# Side-chain edits in a minibinder against a Planctomycetota thioredoxin domain-containing protein

The target is a thioredoxin domain-containing protein from Planctomycetota, or possibly one domain of it.

Target sequence: MLAKGWLTGVLVLAVTFSQWSAAAPGAEPSTQPALQPDRVVAIYFHRTQRCPTCRLVEKTIGEVLQKYFVQELRSGRLQWASIDFQDPRNAQFARAYQVTMPELVLVLVHDNRVVQWQPFPRVFGLLGKPQDFENYVREGVEEYLRQLLSVRK

Starting minibinder: DEEIEEIEILFYEAFELVREIQRLKQRMRNSKNPKRIRREIRRLVRELREKLKRLGRLARRLTRTTNDEEIKEIIDFIKEILKYLREVEREL

Backbone model:
Amino acid sequence: MLAKGWLTGVLVLAVTFSQWSAAAPGAEPSTQPALQPDRVVAIYFHRTQRCPTCRLVEKTIGEVLQKYFVQELRSGRLQWASIDFQDPRNAQFARAYQVTMPELVLVLVHDNRVVQWQPFPRVFGLLGKPQDFENYVREGVEEYLRQLLSVRK
Amino acid sequence: DEEIEEIEILFYEAFELVREIQRLKQRMRNSKNPKRIRREIRRLVRELREKLKRLGRLARRLTRTTNDEEIKEIIDFIKEILKYLREVEREL
């Protein structure tokens, strides 16, 4: 997991990521703090035509992030985004993160470069278990925030 | 209980198959032997379809014992994978 995405992803994603902020498509309306060069990015990828479950998963992730990480969202250490992976303007993100269907991806950014990423596909199967959904997202974001401190070294 | 665990396993397995199919598609673009890779993709697509059939059977059983929201989640999951499979088949 970490070794695969860390080395290979850095070279490919560095080129793709350098254009990401300039074309920041489909970002949620409330995401406006100054972004830190060292940060965690939580991205929910979705199709252009969205099913009710897809919309609910996105909403529920957002609620978990607001409940546990409001300070990190305000500081820009955590960024939250929703991206239509079928939009041609986002094709580079879909390729870089190997997006094939709706899913949450966490991305670790160091010095404005992606150094690792990981999909969290189980969100699209845990809506019926709210505590498990919450723990899955919370623990993933906490781990990535801990690794953010590690890459600063 | 047992059925809920089976659903979670099937979701995980289906996601893993989707990822493997996608990795093979990317390798096919640069492969000296794309026909071999296409055959492997077709094999994985068949396996994935079998897992979707099991999910559908579980969803039918659950309509008798559980809430509609969980059933809708399973159905929407199946539909999302079927959309992906149609995209894969167009490329093959």

All structures and binding effects described here, however plausible, are predictions rather than measurements.

## E80M

The first candidate, E80M, brings a large predicted loss. In the starting design, Glu80 on the binder's third helix forms a salt bridge and a backbone hydrogen bond with target Arg47 and rests against Pro102 and Phe124. Methionine yields no reliable placement of the binder, probably because it cannot pair with the arginine's charge.

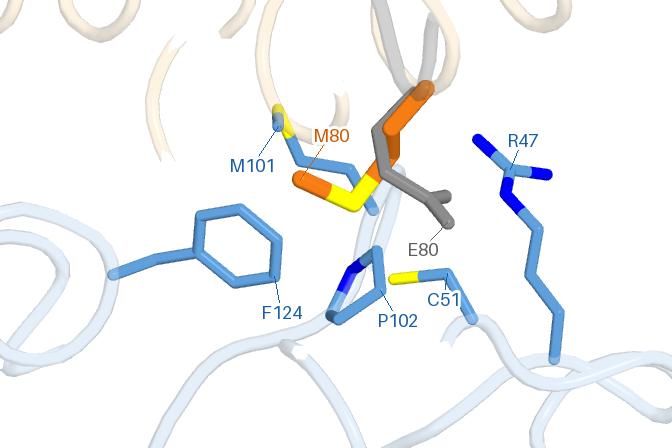
E80M laid onto the earlier pose near Arg47, Pro102 and Phe124, with the old side chain gray, the new one orange and target residues blue. Each close-up shows one of several predicted models, with close polar atoms joined by dashes; the text counts only contacts that most of the models share.

## V18N

With V18N, computed binding goes down sharply. Val18, on the binder's first helix, lies against target Met101, and the asparagine variant finds no dependable binding position. A polar amide may be a poor replacement in this hydrophobic contact.

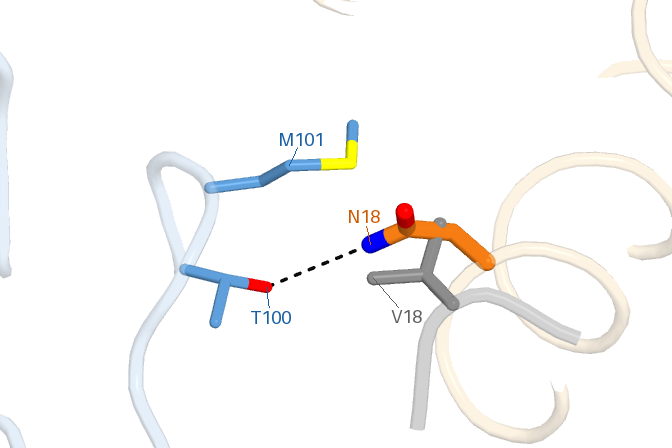
V18N beside target Thr100 and Met101.

## E8R

E8R is strongly disfavored by the calculation. Binder Glu8, also on the first helix, pairs with target Lys129, although it lies near the negative Asp132. Arginine leaves the complex poorly defined, suggesting that attraction to the lysine outweighs repulsion from the aspartate.

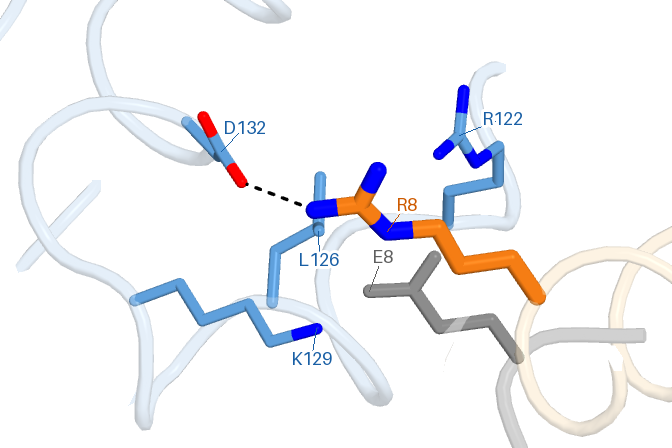
E8R among target Arg122, Leu126, Lys129 and Asp132.

## E73V

E73V is predicted to stabilize the complex. Glu73, on the binder's third helix, hydrogen-bonds to the target backbone at Gly125, Leu126 and Leu127. Valine gives up these bonds and nestles against Thr53 and Leu127, perhaps avoiding the cost of stripping water from a carboxylate.

Elsewhere, binder Tyr12 reaches target Pro121, Glu8 is no longer close to Asp132, and Glu80 leaves Phe124. This candidate becomes the best design so far.

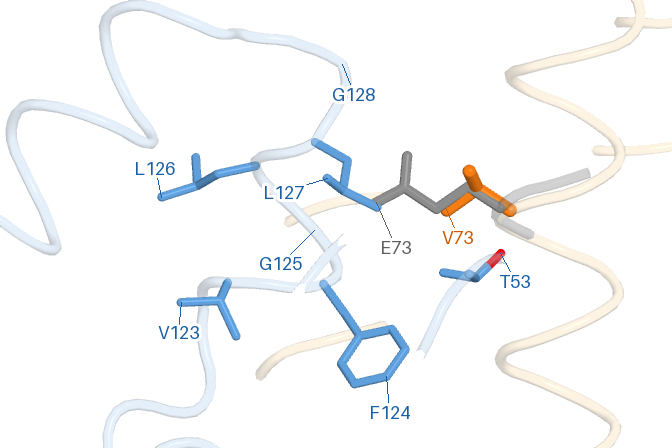
E73V between target Thr53 and the stretch from Val123 to Gly128.

## E80D

For E80D, made with Val73 in place, the predicted loss is large. Aspartate retains the charge that binder Glu80 presents to target Arg47, yet no convincing complex emerges. Being a methylene shorter, it may be unable to reach the arginine while staying against Pro102.

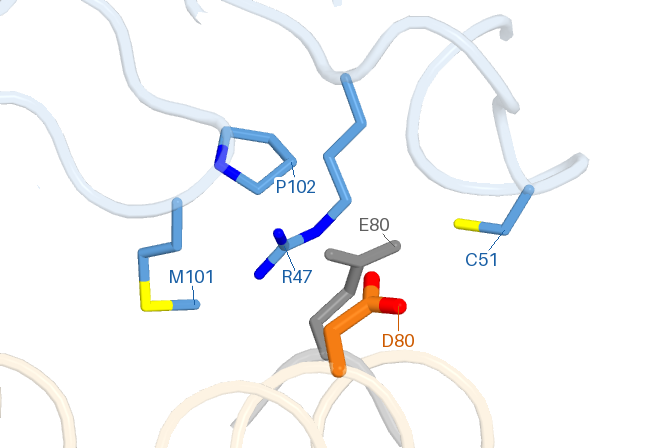
E80D laid onto the earlier pose near target Arg47 and Pro102.

## K72Q/E80K/E87I

Under K72Q/E80K/E87I, the modelled interface deteriorates. Binder Lys72 only grazes target Thr53, whereas Glu80 and Glu87 both form salt bridges with Arg47. The binder now sits differently, and none of the new residues keeps a lasting contact. Charge reversal beside Arg47 is a plausible cause, but the edits cannot be judged separately.

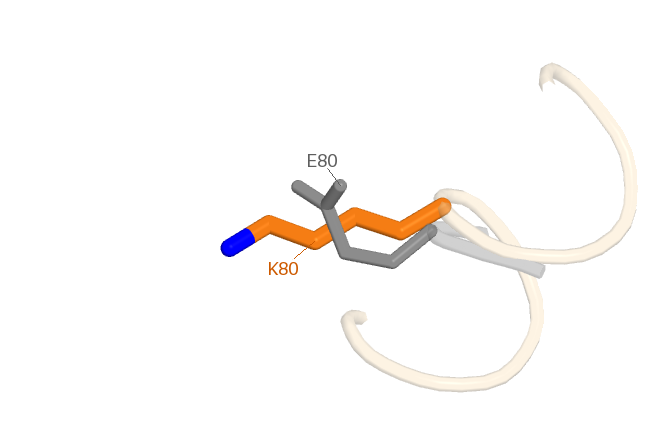
E80K with the old binder laid onto the new pose, where no target residue is close enough to be drawn.

## I81M

I81M lowers computed binding steeply. Like the isoleucine it replaces on the binder's third helix, methionine touches target Met101. Around it, however, binder Val18 loses Met101 while Tyr84 gains it, and Glu80 loses its backbone hydrogen bond with Arg47. The site appears to require isoleucine's shape as well as its hydrophobicity.

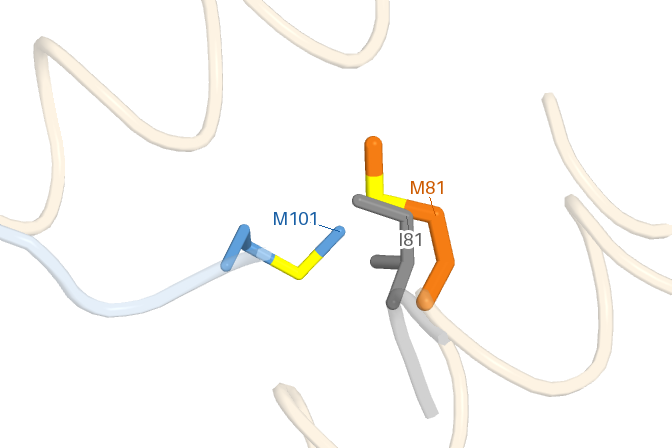
I81M against target Met101.

## K83L

K83L gives a predicted gain. Binder Lys83 lies against target Arg47, bringing like charges together. Leucine preserves the contact without the charge, so relief of repulsion is the likely explanation. Binder Glu8 also settles against target Lys129 and loses a salt bridge it had with Arg122. Leu83 joins Val73 in the best design so far.

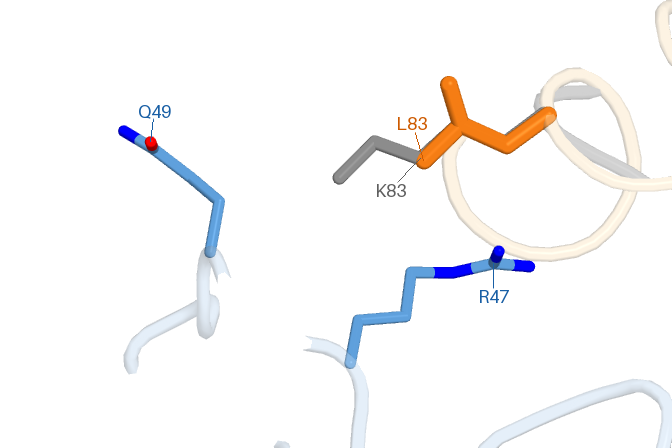
K83L beside target Arg47 and Gln49.

## I81T

I81T is predicted to destabilize the complex severely. Binder Ile81 rests on target Met101, and with threonine the binder cannot be placed with confidence. Threonine is also beta-branched, but it is smaller and carries a hydroxyl, so it probably covers the methionine poorly.

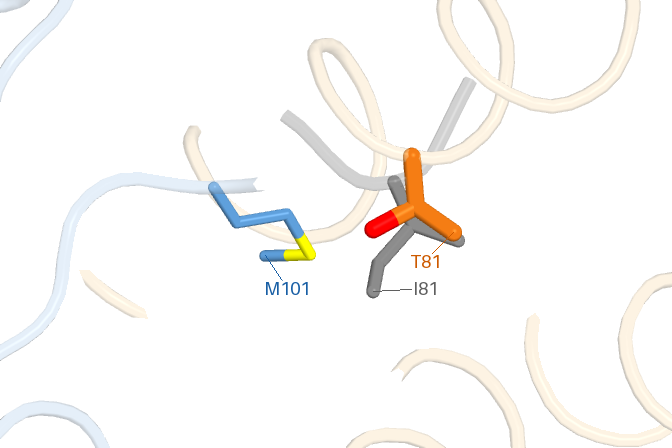
I81T laid onto the earlier pose beside target Met101.

## R19H

Computed binding goes down with R19H. Arg19, on the binder's first helix, forms a salt bridge with target Glu103 and lies along Pro119. Histidine offers Glu103 a hydrogen bond but loses the proline contact, and the return of binder Glu8's bridge to target Arg122 does not compensate. Arginine's length and charge both seem useful here.

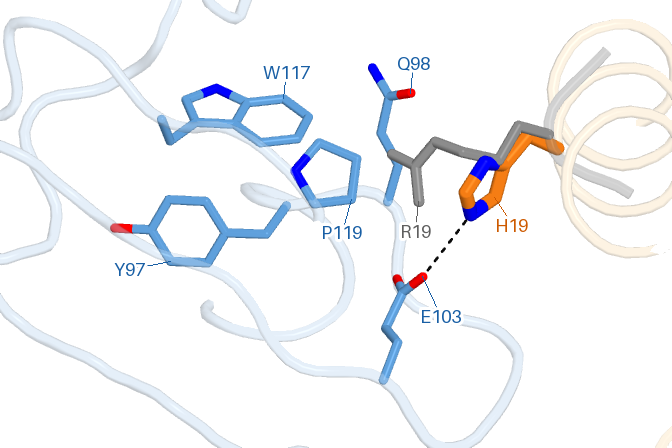
R19H near target Glu103, Trp117 and Pro119.

## E80K/Y84D/E87T

The candidate E80K/Y84D/E87T suffers a large predicted loss. Binder Glu87 has no persistent contact by this stage, but Glu80 still pairs with target Arg47 and Tyr84 covers Thr100. No trustworthy arrangement survives the edits. The result agrees with the other replacements of Glu80, although the charge introduced at position 84 may contribute.

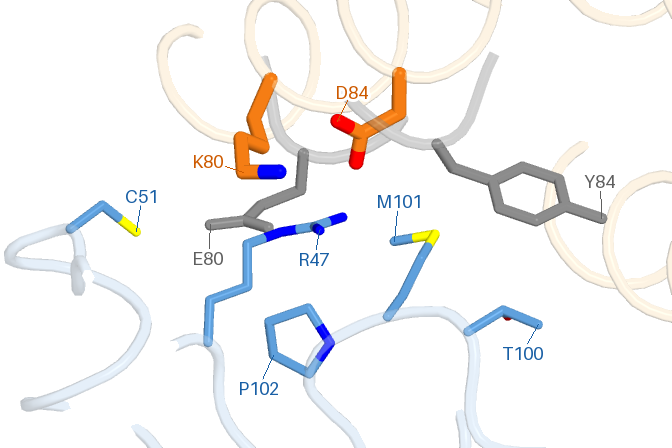
E80K and Y84D laid onto the earlier pose near target Arg47, Thr100 and Met101.

## E8W/F77T/L83E

E8W/F77T/L83E is heavily disfavored by the calculation. The edits remove binder Glu8's salt bridge to target Lys129, Phe77's aromatic contact with Phe124, and Leu83's nonpolar contact with Arg47. Glutamate at position 83 could in principle pair with that arginine, but the binder's placement is too uncertain to tell, and no single edit can be blamed.

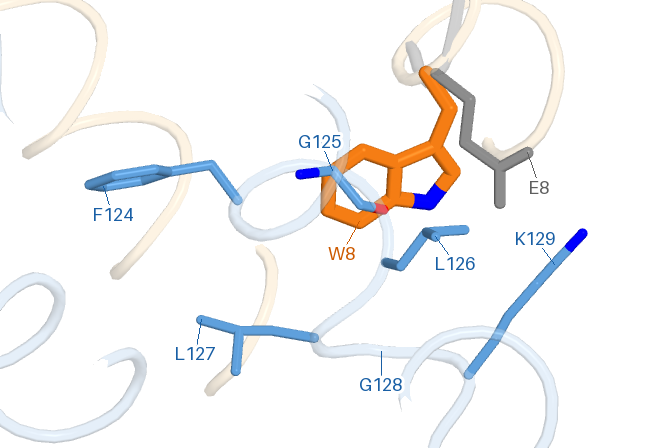
E8W laid onto the earlier pose beside the target stretch from Phe124 to Lys129.

## K53R/E70I/E87D

With K53R/E70I/E87D, the modelled interface improves. None of the original residues, on the binder's second and third helices, holds a stable contact with the target. Among the replacements, only Ile70 brushes it, at Gly128.

The clearer changes lie on the first helix, where binder Glu5 gains a salt bridge to target Lys129. Glu8 regains its bridge to Arg122 and now lies against Leu126 instead of Lys129, while still pairing with the lysine's charge. The contacts do not reveal which edit is responsible, and all three enter the best design so far.

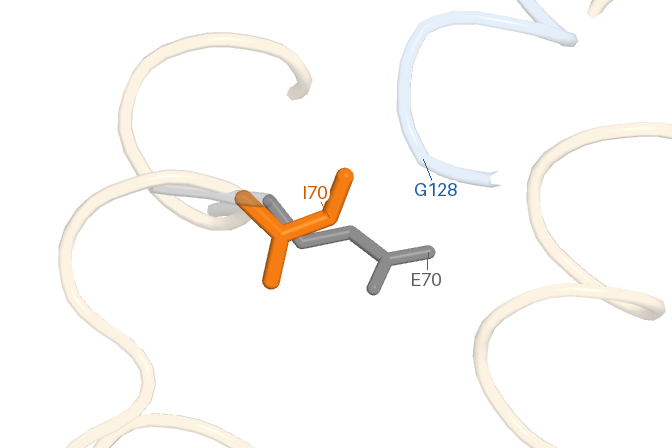
E70I near target Gly128.

## E8R

On this background, E8R sends computed binding far down. Binder Glu8 bridges both Arg122 and Lys129 of the target. Arginine keeps the contact with Leu126 but loses these bridges and puts a positive charge near Arg122, while binder Phe15 slips off target Phe124. Together with the earlier E8R candidate, this suggests that the site needs an acid.

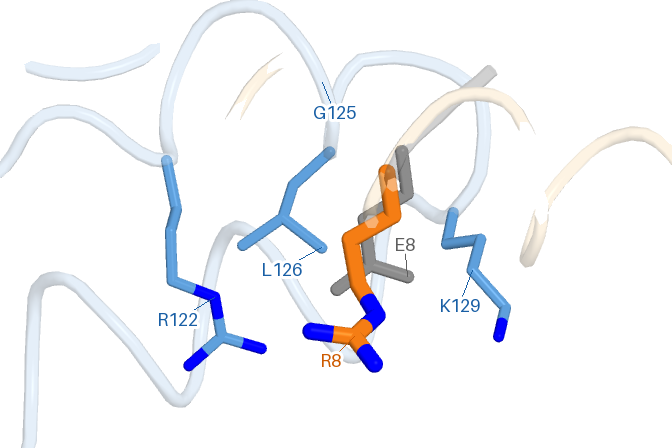
E8R among target Arg122, Gly125, Leu126 and Lys129.

## V18N/I81T/Y84T

V18N/I81T/Y84T is predicted to destabilize the complex. Binder Val18, which now only skims target Thr100 and Met101, becomes an asparagine that hydrogen-bonds to Thr100 and touches Met101. Thr81 scarcely reaches the methionine that Ile81 covered. Thr84 retains tyrosine's contact with Met101 and hydrogen-bonds to Arg47 and the Thr100 backbone.

The first helix gains some packing, but binder Glu5 loses its bridge to target Lys129 and Glu8 its bridge to Arg122. The predicted loss is milder than for V18N or I81T alone on earlier designs. The new hydrogen bonds may offset some of it, though the differing backgrounds leave this uncertain.

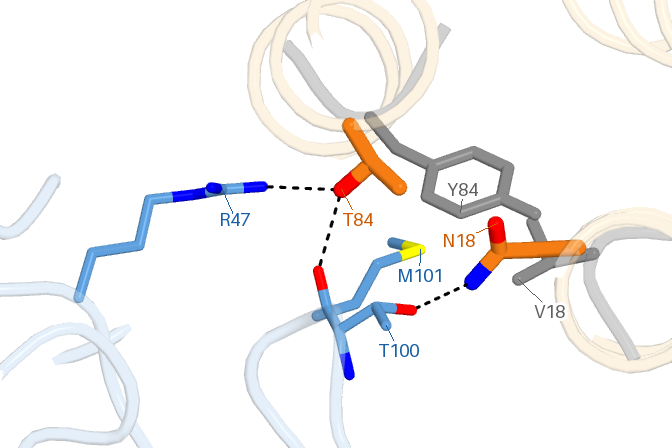
Y84T and V18N near target Arg47, Thr100 and Met101.

## Y84T

Y84T alone leaves computed binding essentially unchanged. Binder Tyr84 lies on target Thr100 and Met101. Threonine keeps the Thr100 contact and adds hydrogen bonds to its backbone and to Arg47, while binder Tyr12 picks up target Pro121. The polar contacts apparently balance the lost ring, and the best design so far retains tyrosine.

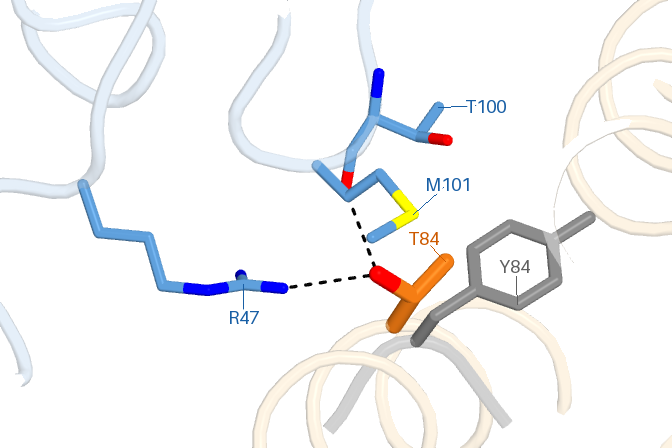
Y84T beside target Arg47, Thr100 and Met101.

## I81T

I81T alone, on the current background, produces a large predicted loss. Threonine makes only marginal contact with target Met101, where binder Ile81 sat firmly, and binder Phe15 loses target Phe124. Since methionine also fares badly here, a close, branched hydrophobic fit seems to support the surrounding interface.

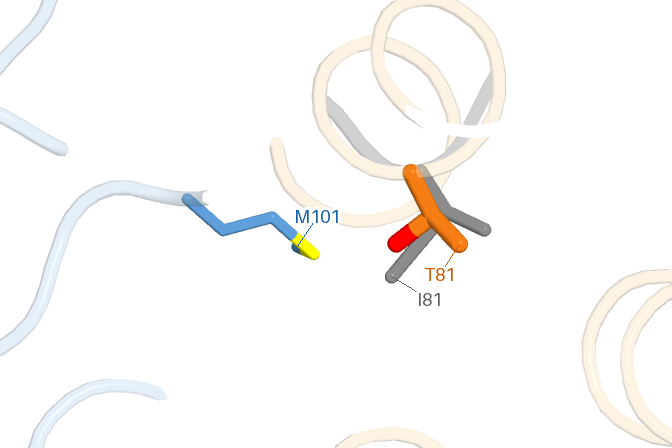
I81T beside target Met101.

## The final design and the target's preferences

The best design overall carries K53R/E70I/E73V/K83L/E87D. Its computed binding is far above that of the starting design, and its interface is predicted with confidence.

Final minibinder: DEEIEEIEILFYEAFELVREIQRLKQRMRNSKNPKRIRREIRRLVRELREKLRRLGRLARRLTRTTNDEIIKVIIDFIKEILLYLRDVEREL

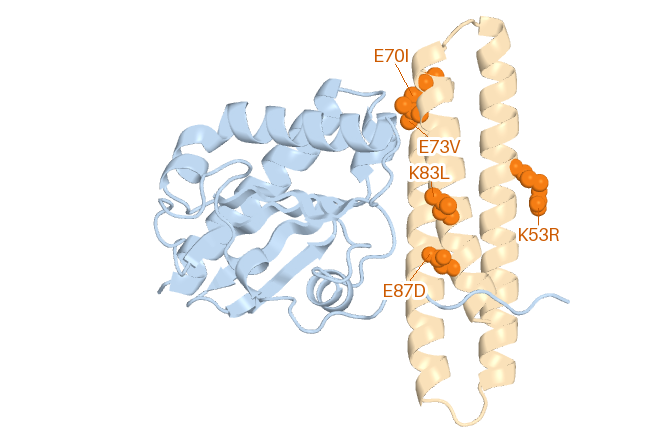
The whole final complex, with the target pale blue, the binder pale orange and the side chains that differ from the start as orange spheres.

The predictions favor a hydrophobic center over target Met101 and Phe124, with isoleucine at binder position 81 and valine rather than asparagine at 18. Binder Phe11, Phe15 and Phe77 complete this center, and Asp76 hydrogen-bonds to target Thr53, although none of these is tested alone. Valine is preferred to glutamate at position 73, against target Thr53 and Leu127, while position 84 accepts tyrosine or threonine.

Around this center, the calculation favors complementary charges with enough reach: binder Glu80 for target Arg47, Glu8 for Arg122 and Lys129, and Arg19 for Glu103. At position 83, next to Arg47, it prefers leucine to lysine. The changes it disfavors are positive charge facing the target's basic residues, a shortened or neutralized Glu80, and a polar or reshaped side chain in place of Ile81.